The starting design was a 91-residue minibinder of four helices, set against a quercetin dioxygenase-like cupin family protein from Alphaproteobacteria.

Target sequence: MALAHAKPGEVIGLRDEQVGATRTAALVKTSSFEAVRLGVQAGREIPWHHVPKELTLFCISGDVVLRLETREIQLRAGDWVFLEGGARHALSAHVDSTLLLTIML

Starting binder sequence: SLEDKYISEFTVVFILVFSEYPADKRKEFADEMADLLEEIIEEQIENLDKEKNEKDLEEIKELLKEYIKTQDMKVFDKMQKLYAKIALENQ

Predicted starting complex, target first:
């Protein structure tokens, strides 16, 4: 299972029309950030976790709930949010969903 | 810090493992998930000395199984720290 990372300037298509678009894959890791395409099937979740620095989530397609310790946030296609470092969270999908996760390093 | 980078790297590893298994099947497939965790760790840590890190690799797999049962964030924190330890030792 080899992870093929994007090169600088390489265009990566993230739309669902691509074969395997719902699978989670690490896209790139640089000295400053790591980017992951998240595929979360309906009824599935990424359980509680956190990272030490800021992260962003962009919902490319679908409908997810981002759970924080104090509240829930709905993300639909086109929605973008960021979290502070250390913020514990979980993510669950109402329908098959694809998101772009960017984690600051 | 380099430690913080490895802590963040573990979270991506964690996401890759948990994205492959539905929530209601994770207890049933806990051993398989632990094996997948080790496989991904070996891909992420260049030149990992498996013999040198055998105990820590077994420990992180056991912590994953415990996390599957409990979803205890203290267990998650232990996994992050242990991964960073392994990664730093193979720097």
């Amino acid at each position: 299972m080899a992870l093929a990372h994007a090169k600088p300037g390489e265009v990566i298509g993230l739309r669902d029309e691509q074969v395997g678009a719902t699978r989670t894959a690490a896209l790139v890791k640089t000295s400053s950030f790591e980017a992951v395409r998240l595929g979360v099937q309906a009824g599935r979740e990424i359980p509680w976790h956190h990272v030490p620095k800021e992260l962003t989530l962009f919902c490319i397609s679908g409908d997810v709930v981002l759970r924080l310790e104090t509240r829930e946030i709905q993300l639909r296609a086109g929605d973008w949010v960021f979290l502070e470092g250390g913020a514990r969270h979980a993510l669950s999908a109402h329908v098959d969903s694809t998101l772009l996760l960017t984690i600051m390093l | 810090s380099l430690e913080d980078k490895y802590i963040s790297e573990f979270t991506v590893v964690f996401i890759l493992v948990f994205s492959e298994y539905p929530a209601d099947k994770r207890k049933e497939f806990a051993d398989e998930m632990a094996d997948l965790l080790e496989e991904i760790i070996e891909e992420q840590i260049e030149n990992l000395d498996k013999e040198k890190n055998e105990k820590d690799l077994e420990e992180i797999k056991e912590l994953l199984k415990e996390y599957i049962k409990t979803q205890d964030m203290k267990v998650f924190d232990k996994m992050q720290k242990l991964y960073a330890k392994i990664a730093l030792e193979n720097q």

All structures and outcomes described here were computed, and none was measured in a laboratory.

The binder's first helix lay across the target's strands and loops. Its Glu9 formed a salt bridge with target Lys29, Val12 rested on target Glu34 and Val36, and Phe14, Ile15 and Phe18 together covered target Ile46, Pro47 and His49. The third and fourth helices met the target loop from Pro47 to His50, while the second reached target Met1 and Glu45. This design was the first reference, and any variant that outranked the reference replaced it.

Trial 1 made D4V+Q44L+F76H. Binder Phe76 had rested against target His49 and His50, while Asp4 and Gln44 grazed target Pro52 and Leu3, respectively. The variant ranked far worse and could not be placed reliably on the target. A more polar ring at position 76 may have covered the histidines poorly, but there were no contacts to confirm this.

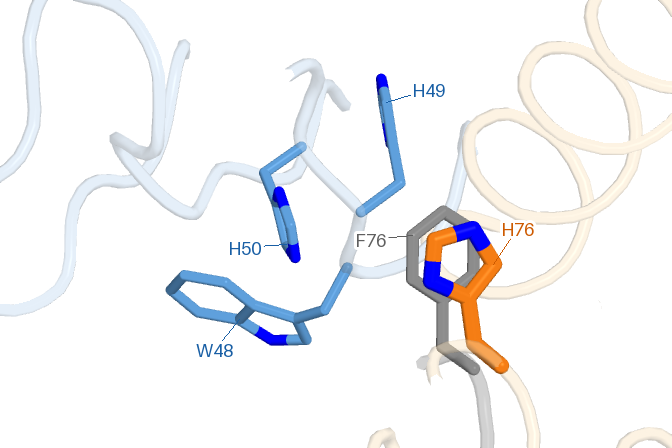
F76H, overlaid on the earlier pose near target Trp48, His49 and His50, with the old side chain gray, the new one orange and target residues blue. Dashes in these pictures mark polar contacts in a single prediction; only those that persist from model to model count as bonds in the text.

Trial 2 combined I7M+L16A+Q44R. Binder Ile7 had touched target Pro52, Leu16 had touched target Thr24, and Gln44 had brushed target Leu3. The combination was predicted to strengthen binding and became the reference. Met7 kept the proline contact, Ala16 met target Met1, and binder Arg44 formed a salt bridge with target Glu34, despite the nearby positive charge of target Lys29. The new charge pair and reduced bulk at position 16 may have helped the first helix settle.

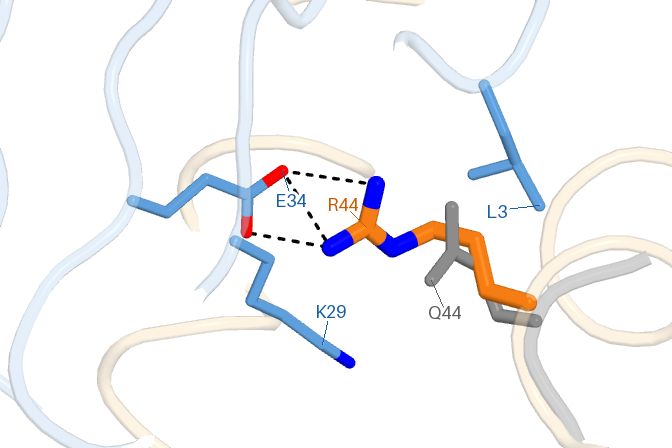
Q44R beside target Leu3, Lys29 and Glu34.

In trial 3, D4E+R26L replaced an aspartate lying against target Pro52 and an arginine that had salt-bridged and hydrogen-bonded to target Glu45. The design ranked higher, and both substitutions were kept. Glu4 stayed on the proline, while Leu26 had no stable partner. Binder Ala23 gained a backbone hydrogen bond with target Gly43 and contact with target Arg44, which perhaps outweighed the lost bonds.

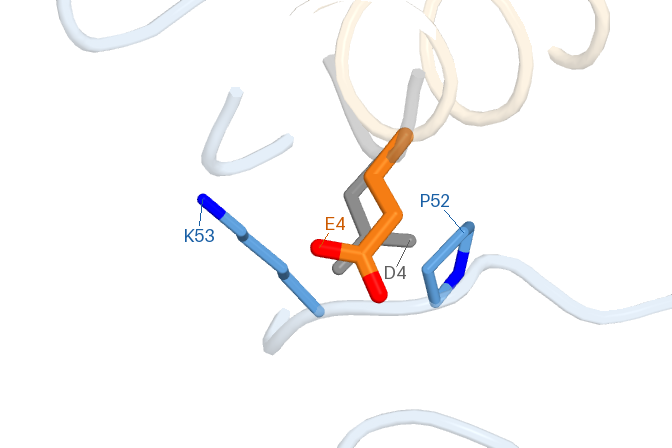
D4E near target Pro52 and Lys53.

Trial 4 introduced M7K+M73P. Binder Met7 had contacted target Pro52, and Met73 had nestled among target Trp48, His49 and Arg88. The pair was computed to be highly unfavorable. Lys7 retained its contact, but Pro73 only skimmed the arginine. Proline probably left this patch uncovered and may also have disturbed the fourth helix.

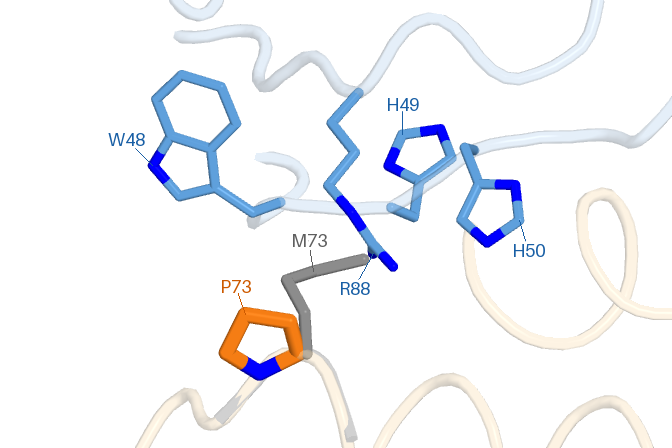
M73P with target Trp48, His49, His50 and Arg88.

Trial 5 tested E9L+E43K+D77S. Binder Glu9 had paired with target Lys29, Glu43 had grazed target Met1, and Asp77 had hydrogen-bonded to target His50. This variant ranked lower. Leu9 touched target Lys29, Glu34 and Leu105, but the salt bridge and hydrogen bond were gone, and Lys43 found no partner. Added nonpolar contact apparently could not replace those polar interactions.

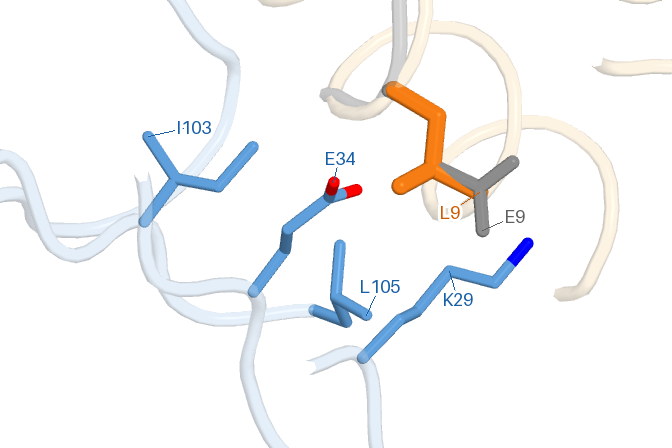
E9L among target Lys29, Glu34, Ile103 and Leu105.

Trial 6 made M7K+S19T+L26R+I40K. Binder Met7 had touched target Pro52 and the Ser19 backbone had bonded to target Arg44, whereas Leu26 and Ile40 lacked lasting contacts. The ranking was essentially unchanged, so the reference stayed. Thr19 added contact with target Ile46, and Arg26 regained target Glu45, but binder Ala23 lost its contacts. The interactions of Arg26 and Ala23 thus looked like alternatives.

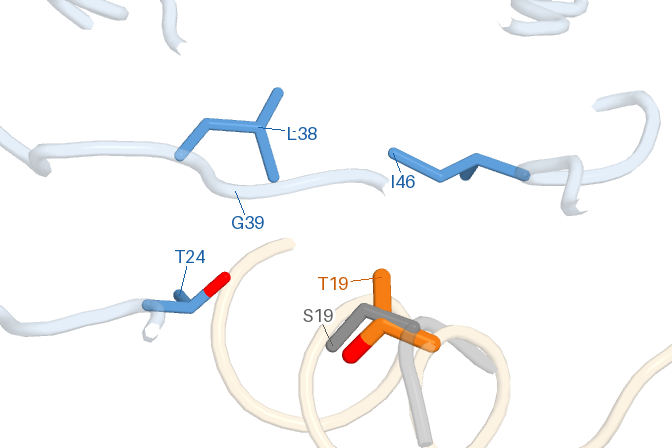
S19T near target Thr24, Leu38, Gly39 and Ile46.

Trial 7 applied S8A+S19A+Q71E. Binder Ser8 had hydrogen-bonded to the backbone of target Met104, Ser19 had bonded to target Arg44, and Gln71 had skirted target Pro47 and Trp48. The set was predicted to be harmless, though it was not adopted. Ala8 lost its hydrogen bond, which therefore seemed dispensable. Ala19 kept its own, a backbone bond that needed no hydroxyl, and Glu71 remained peripheral.

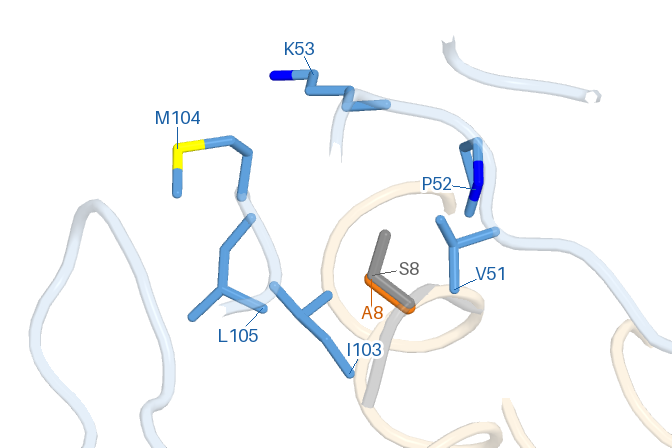
S8A beside target Pro52, Ile103, Met104 and Leu105.

Trial 8 brought together M7Y+E54K+M73D+F76L. Binder Met73 and Phe76 had jointly covered target Trp48, His49, His50 and Arg88. Met7 had touched target Pro52, and Glu54 had no regular partner. Binding was predicted to weaken greatly. Tyr7 held its place and Asp73 salt-bridged to the arginine, but Leu76 retained only target His49, and binder Asp77 and Gln80 lost their hydrogen bonds to target His50. A charge pair seemed a poor exchange for nonpolar cover over these rings.

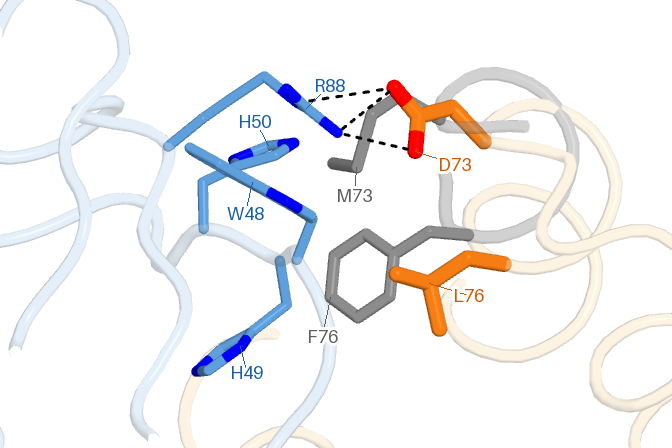
M73D+F76L with target Trp48, His49, His50 and Arg88.

In trial 9, the substitutions were E20Y+R44S+Y67E. Binder Glu20 had brushed target Arg44, and the binder's own Arg44 had paired with target Glu34. Tyr67 had lain on target Pro47 and bonded to the backbone of target Trp48. The result ranked far lower. Tyr20 gained contacts with target Arg23 and Thr24, but Ser44 lost the salt bridge and Glu67 hardly reached the proline. Either loss could have outweighed the gain.

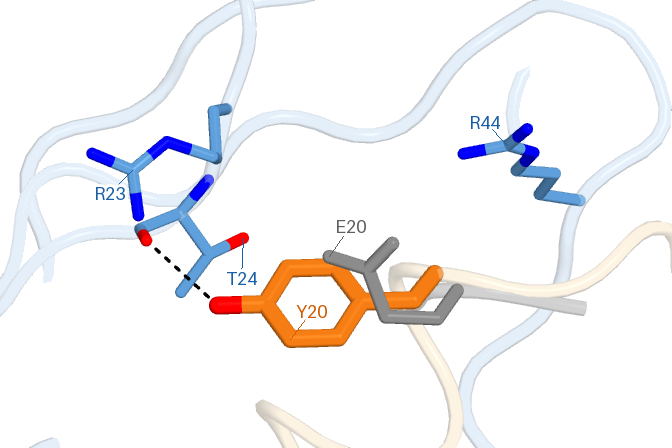
E20Y near target Arg23, Thr24 and Arg44.

Trial 10 altered the first helix with K5N+V12T+F14E. Lys5 had touched target Leu105, Val12 had met target Met1, Glu34 and Val36, and Phe14 had spanned target Ile46, Pro47 and His49. These changes were predicted to be very harmful. Asn5 and Thr12 kept their neighbors, and new hydrogen bonds formed to target Glu34 and His49, but Glu14 left the isoleucine and proline. Polar groups give up water on burial, and the new bonds probably repaid neither that cost nor the missing ring.

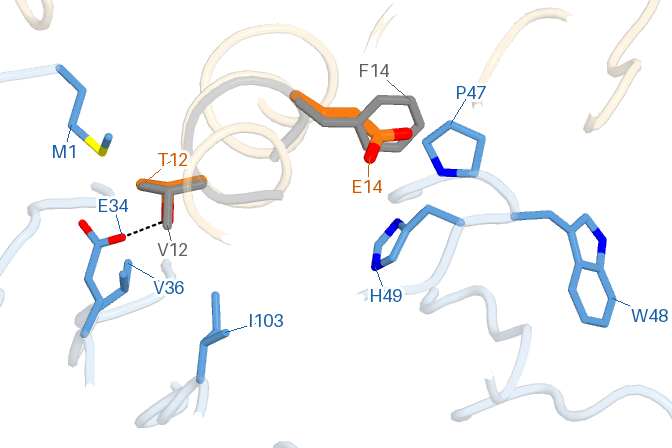
V12T+F14E against target Met1, Glu34, Val36, Pro47 and His49.

Trial 11 tested E9D+P22H+Y67L. Binder Glu9 had paired with target Lys29, Pro22 had grazed target Gly43 and Arg44, and Tyr67 had engaged target Pro47 and Trp48. The design ranked worse. His22 gained a hydrogen bond to the glycine, and Asp9 kept the salt bridge but sat near the like charge of target Glu34. Leu67 fell out of contact. Repulsion and the missing tyrosine were both plausible causes.

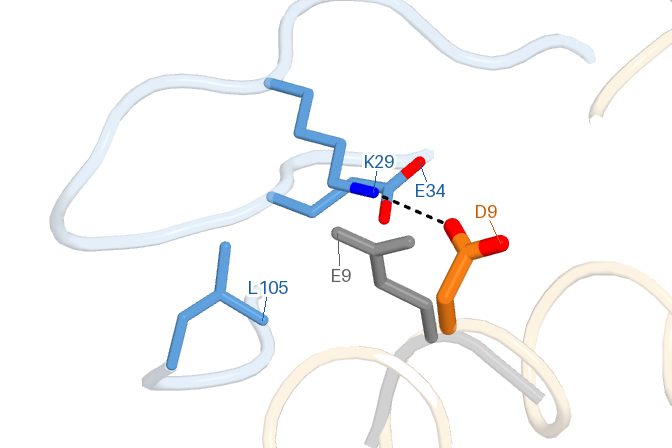
E9D beside target Lys29, Glu34 and Leu105.

Trial 12 combined A16W+F18W+F76H+Q80I. Binder Ala16 had touched target Met1, and Phe18 target Pro47. Phe76 had covered target His49 and His50, and Gln80 had bonded to the latter's backbone. The variant was computed to be strongly unfavorable. Trp16 reached target Thr24 and Ala25, Trp18 added target Ile46, and His76 kept its neighbors, while Ile80 lost the hydrogen bond. Binder Val12 and Phe14 also lost contacts, suggesting that the tryptophans displaced the first helix.

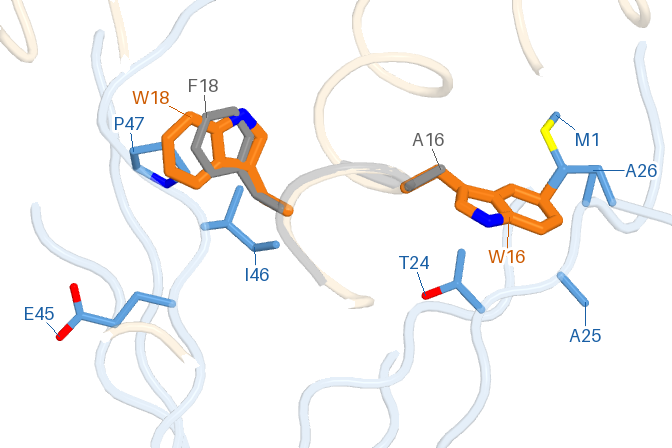
A16W+F18W near target Met1, Thr24, Ala25, Ile46 and Pro47.

Trial 13, A16W+F18S, again replaced the binder residues facing target Met1 and Pro47. It ranked far worse than the reference. Trp16 spread over target Met1, Thr24, Ala25 and Ala26, Ser18 traded the proline for target Ile46, and binder Val12 lost target Met1 and Val36. This fitted the idea of crowding at position 16, although removing the ring at 18 could also have been responsible.

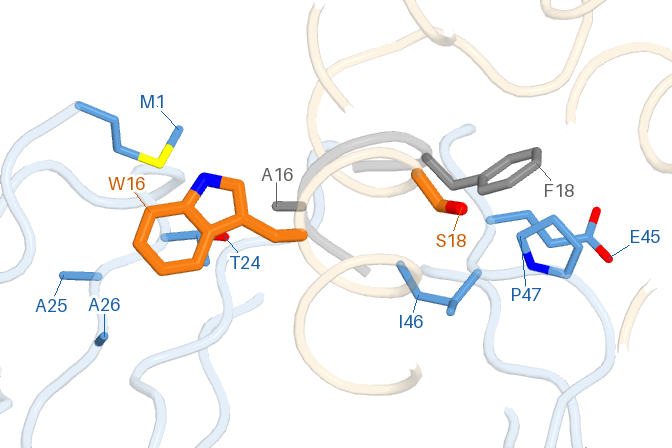
A16W+F18S near target Met1, Thr24, Ala26, Ile46 and Pro47.

Trial 14 made S8A+T11V+N53S+I60L. Binder Ser8 had bonded to the backbone of target Met104, and Thr11 had sat against target Val51 and Ile103. Asn53 and Ile60 had no persistent target contact. The set was predicted to be helpful and was carried forward. Val11 kept the threonine's neighbors and added target His49, Ala8 made only light contact, and Ser53 and Leu60 stayed off the interface. Swapping a hydroxyl for a methyl at position 11 likely suited the nonpolar surroundings, though that change was never isolated.

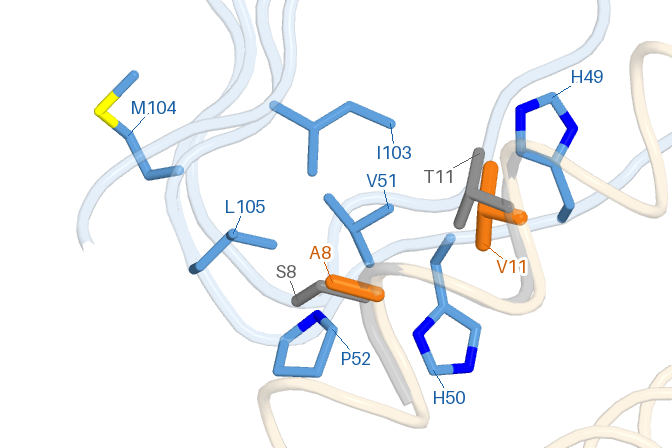
T11V+S8A with target His49, Val51, Pro52, Ile103 and Met104.

Trial 15 introduced E4S+V11F+Y21V. Binder Glu4 had touched target Pro52, Val11 had fitted among target His49, Val51 and Ile103, and Tyr21 had brushed target Arg44. Predicted binding weakened sharply. Phe11 additionally reached target Leu101, Ser4 and Val21 made only glancing contacts, and binder Glu20 lost a salt bridge with target Arg23. The ring may have been too large for a space that suited valine.

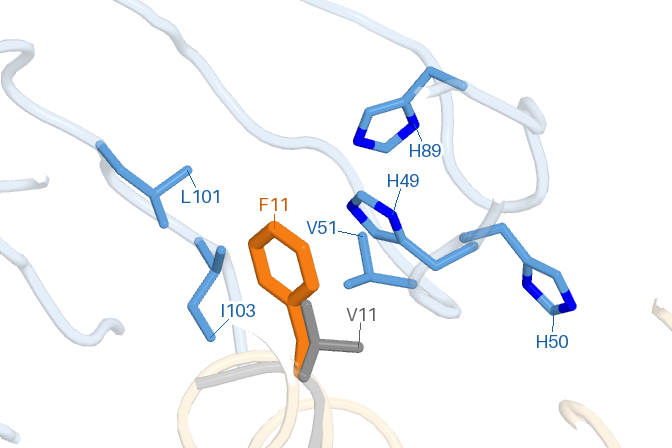
V11F among target His49, Val51, Leu101 and Ile103.

Trial 16 paired A8V+M73I. Binder Ala8 had lightly touched target Pro52 and Ile103 through Leu105, while Met73 had lain against target Trp48, His49 and Arg88. The variant ranked far lower. Both new side chains gained neighbors, yet binder Met7 lost target Pro52, Val11 lost target His49, and Gln80 lost its bond to target His50. Branching close to the backbone may have propped the surfaces apart.

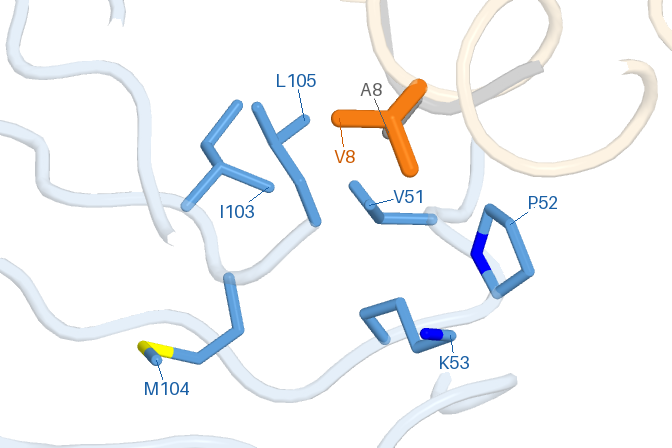
A8V beside target Val51, Pro52, Lys53, Ile103 and Leu105.

The best design came from trial 14 and carried D4E+I7M+S8A+T11V+L16A+R26L+Q44R+N53S+I60L. It ranked far better than the start, and its interface was predicted with confidence.

Final binder sequence: SLEEKYMAEFVVVFIAVFSEYPADKLKEFADEMADLLEEIIEERIENLDKEKSEKDLEELKELLKEYIKTQDMKVFDKMQKLYAKIALENQ

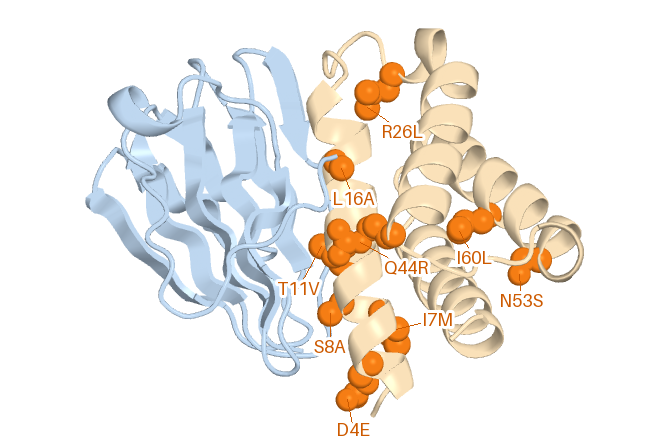
The final complex, with the target pale blue, the binder pale orange and side chains that differ from the start as orange spheres.

The predictions favored a closely fitted first helix, although grouped substitutions left each position's role an inference. That helix carried small residues at 8 and 16, valines at 11 and 12, and phenylalanines at 14 and 18 over the target surface around Pro47. The target loop from Pro47 to His50 was best served by binder Tyr67, a flexible Met73 and an aromatic Phe76, with hydrogen bonds from Asp77 and Gln80. Binder Glu9 and Arg44 supplied opposite charges for target Lys29 and Glu34.

The predictions disfavored designs with extra bulk at binder positions 8, 11 or 16, acidic residues at 14, 67 or 73, or proline or isoleucine at 73. Added contacts generally failed to help when they came at the expense of the existing fit.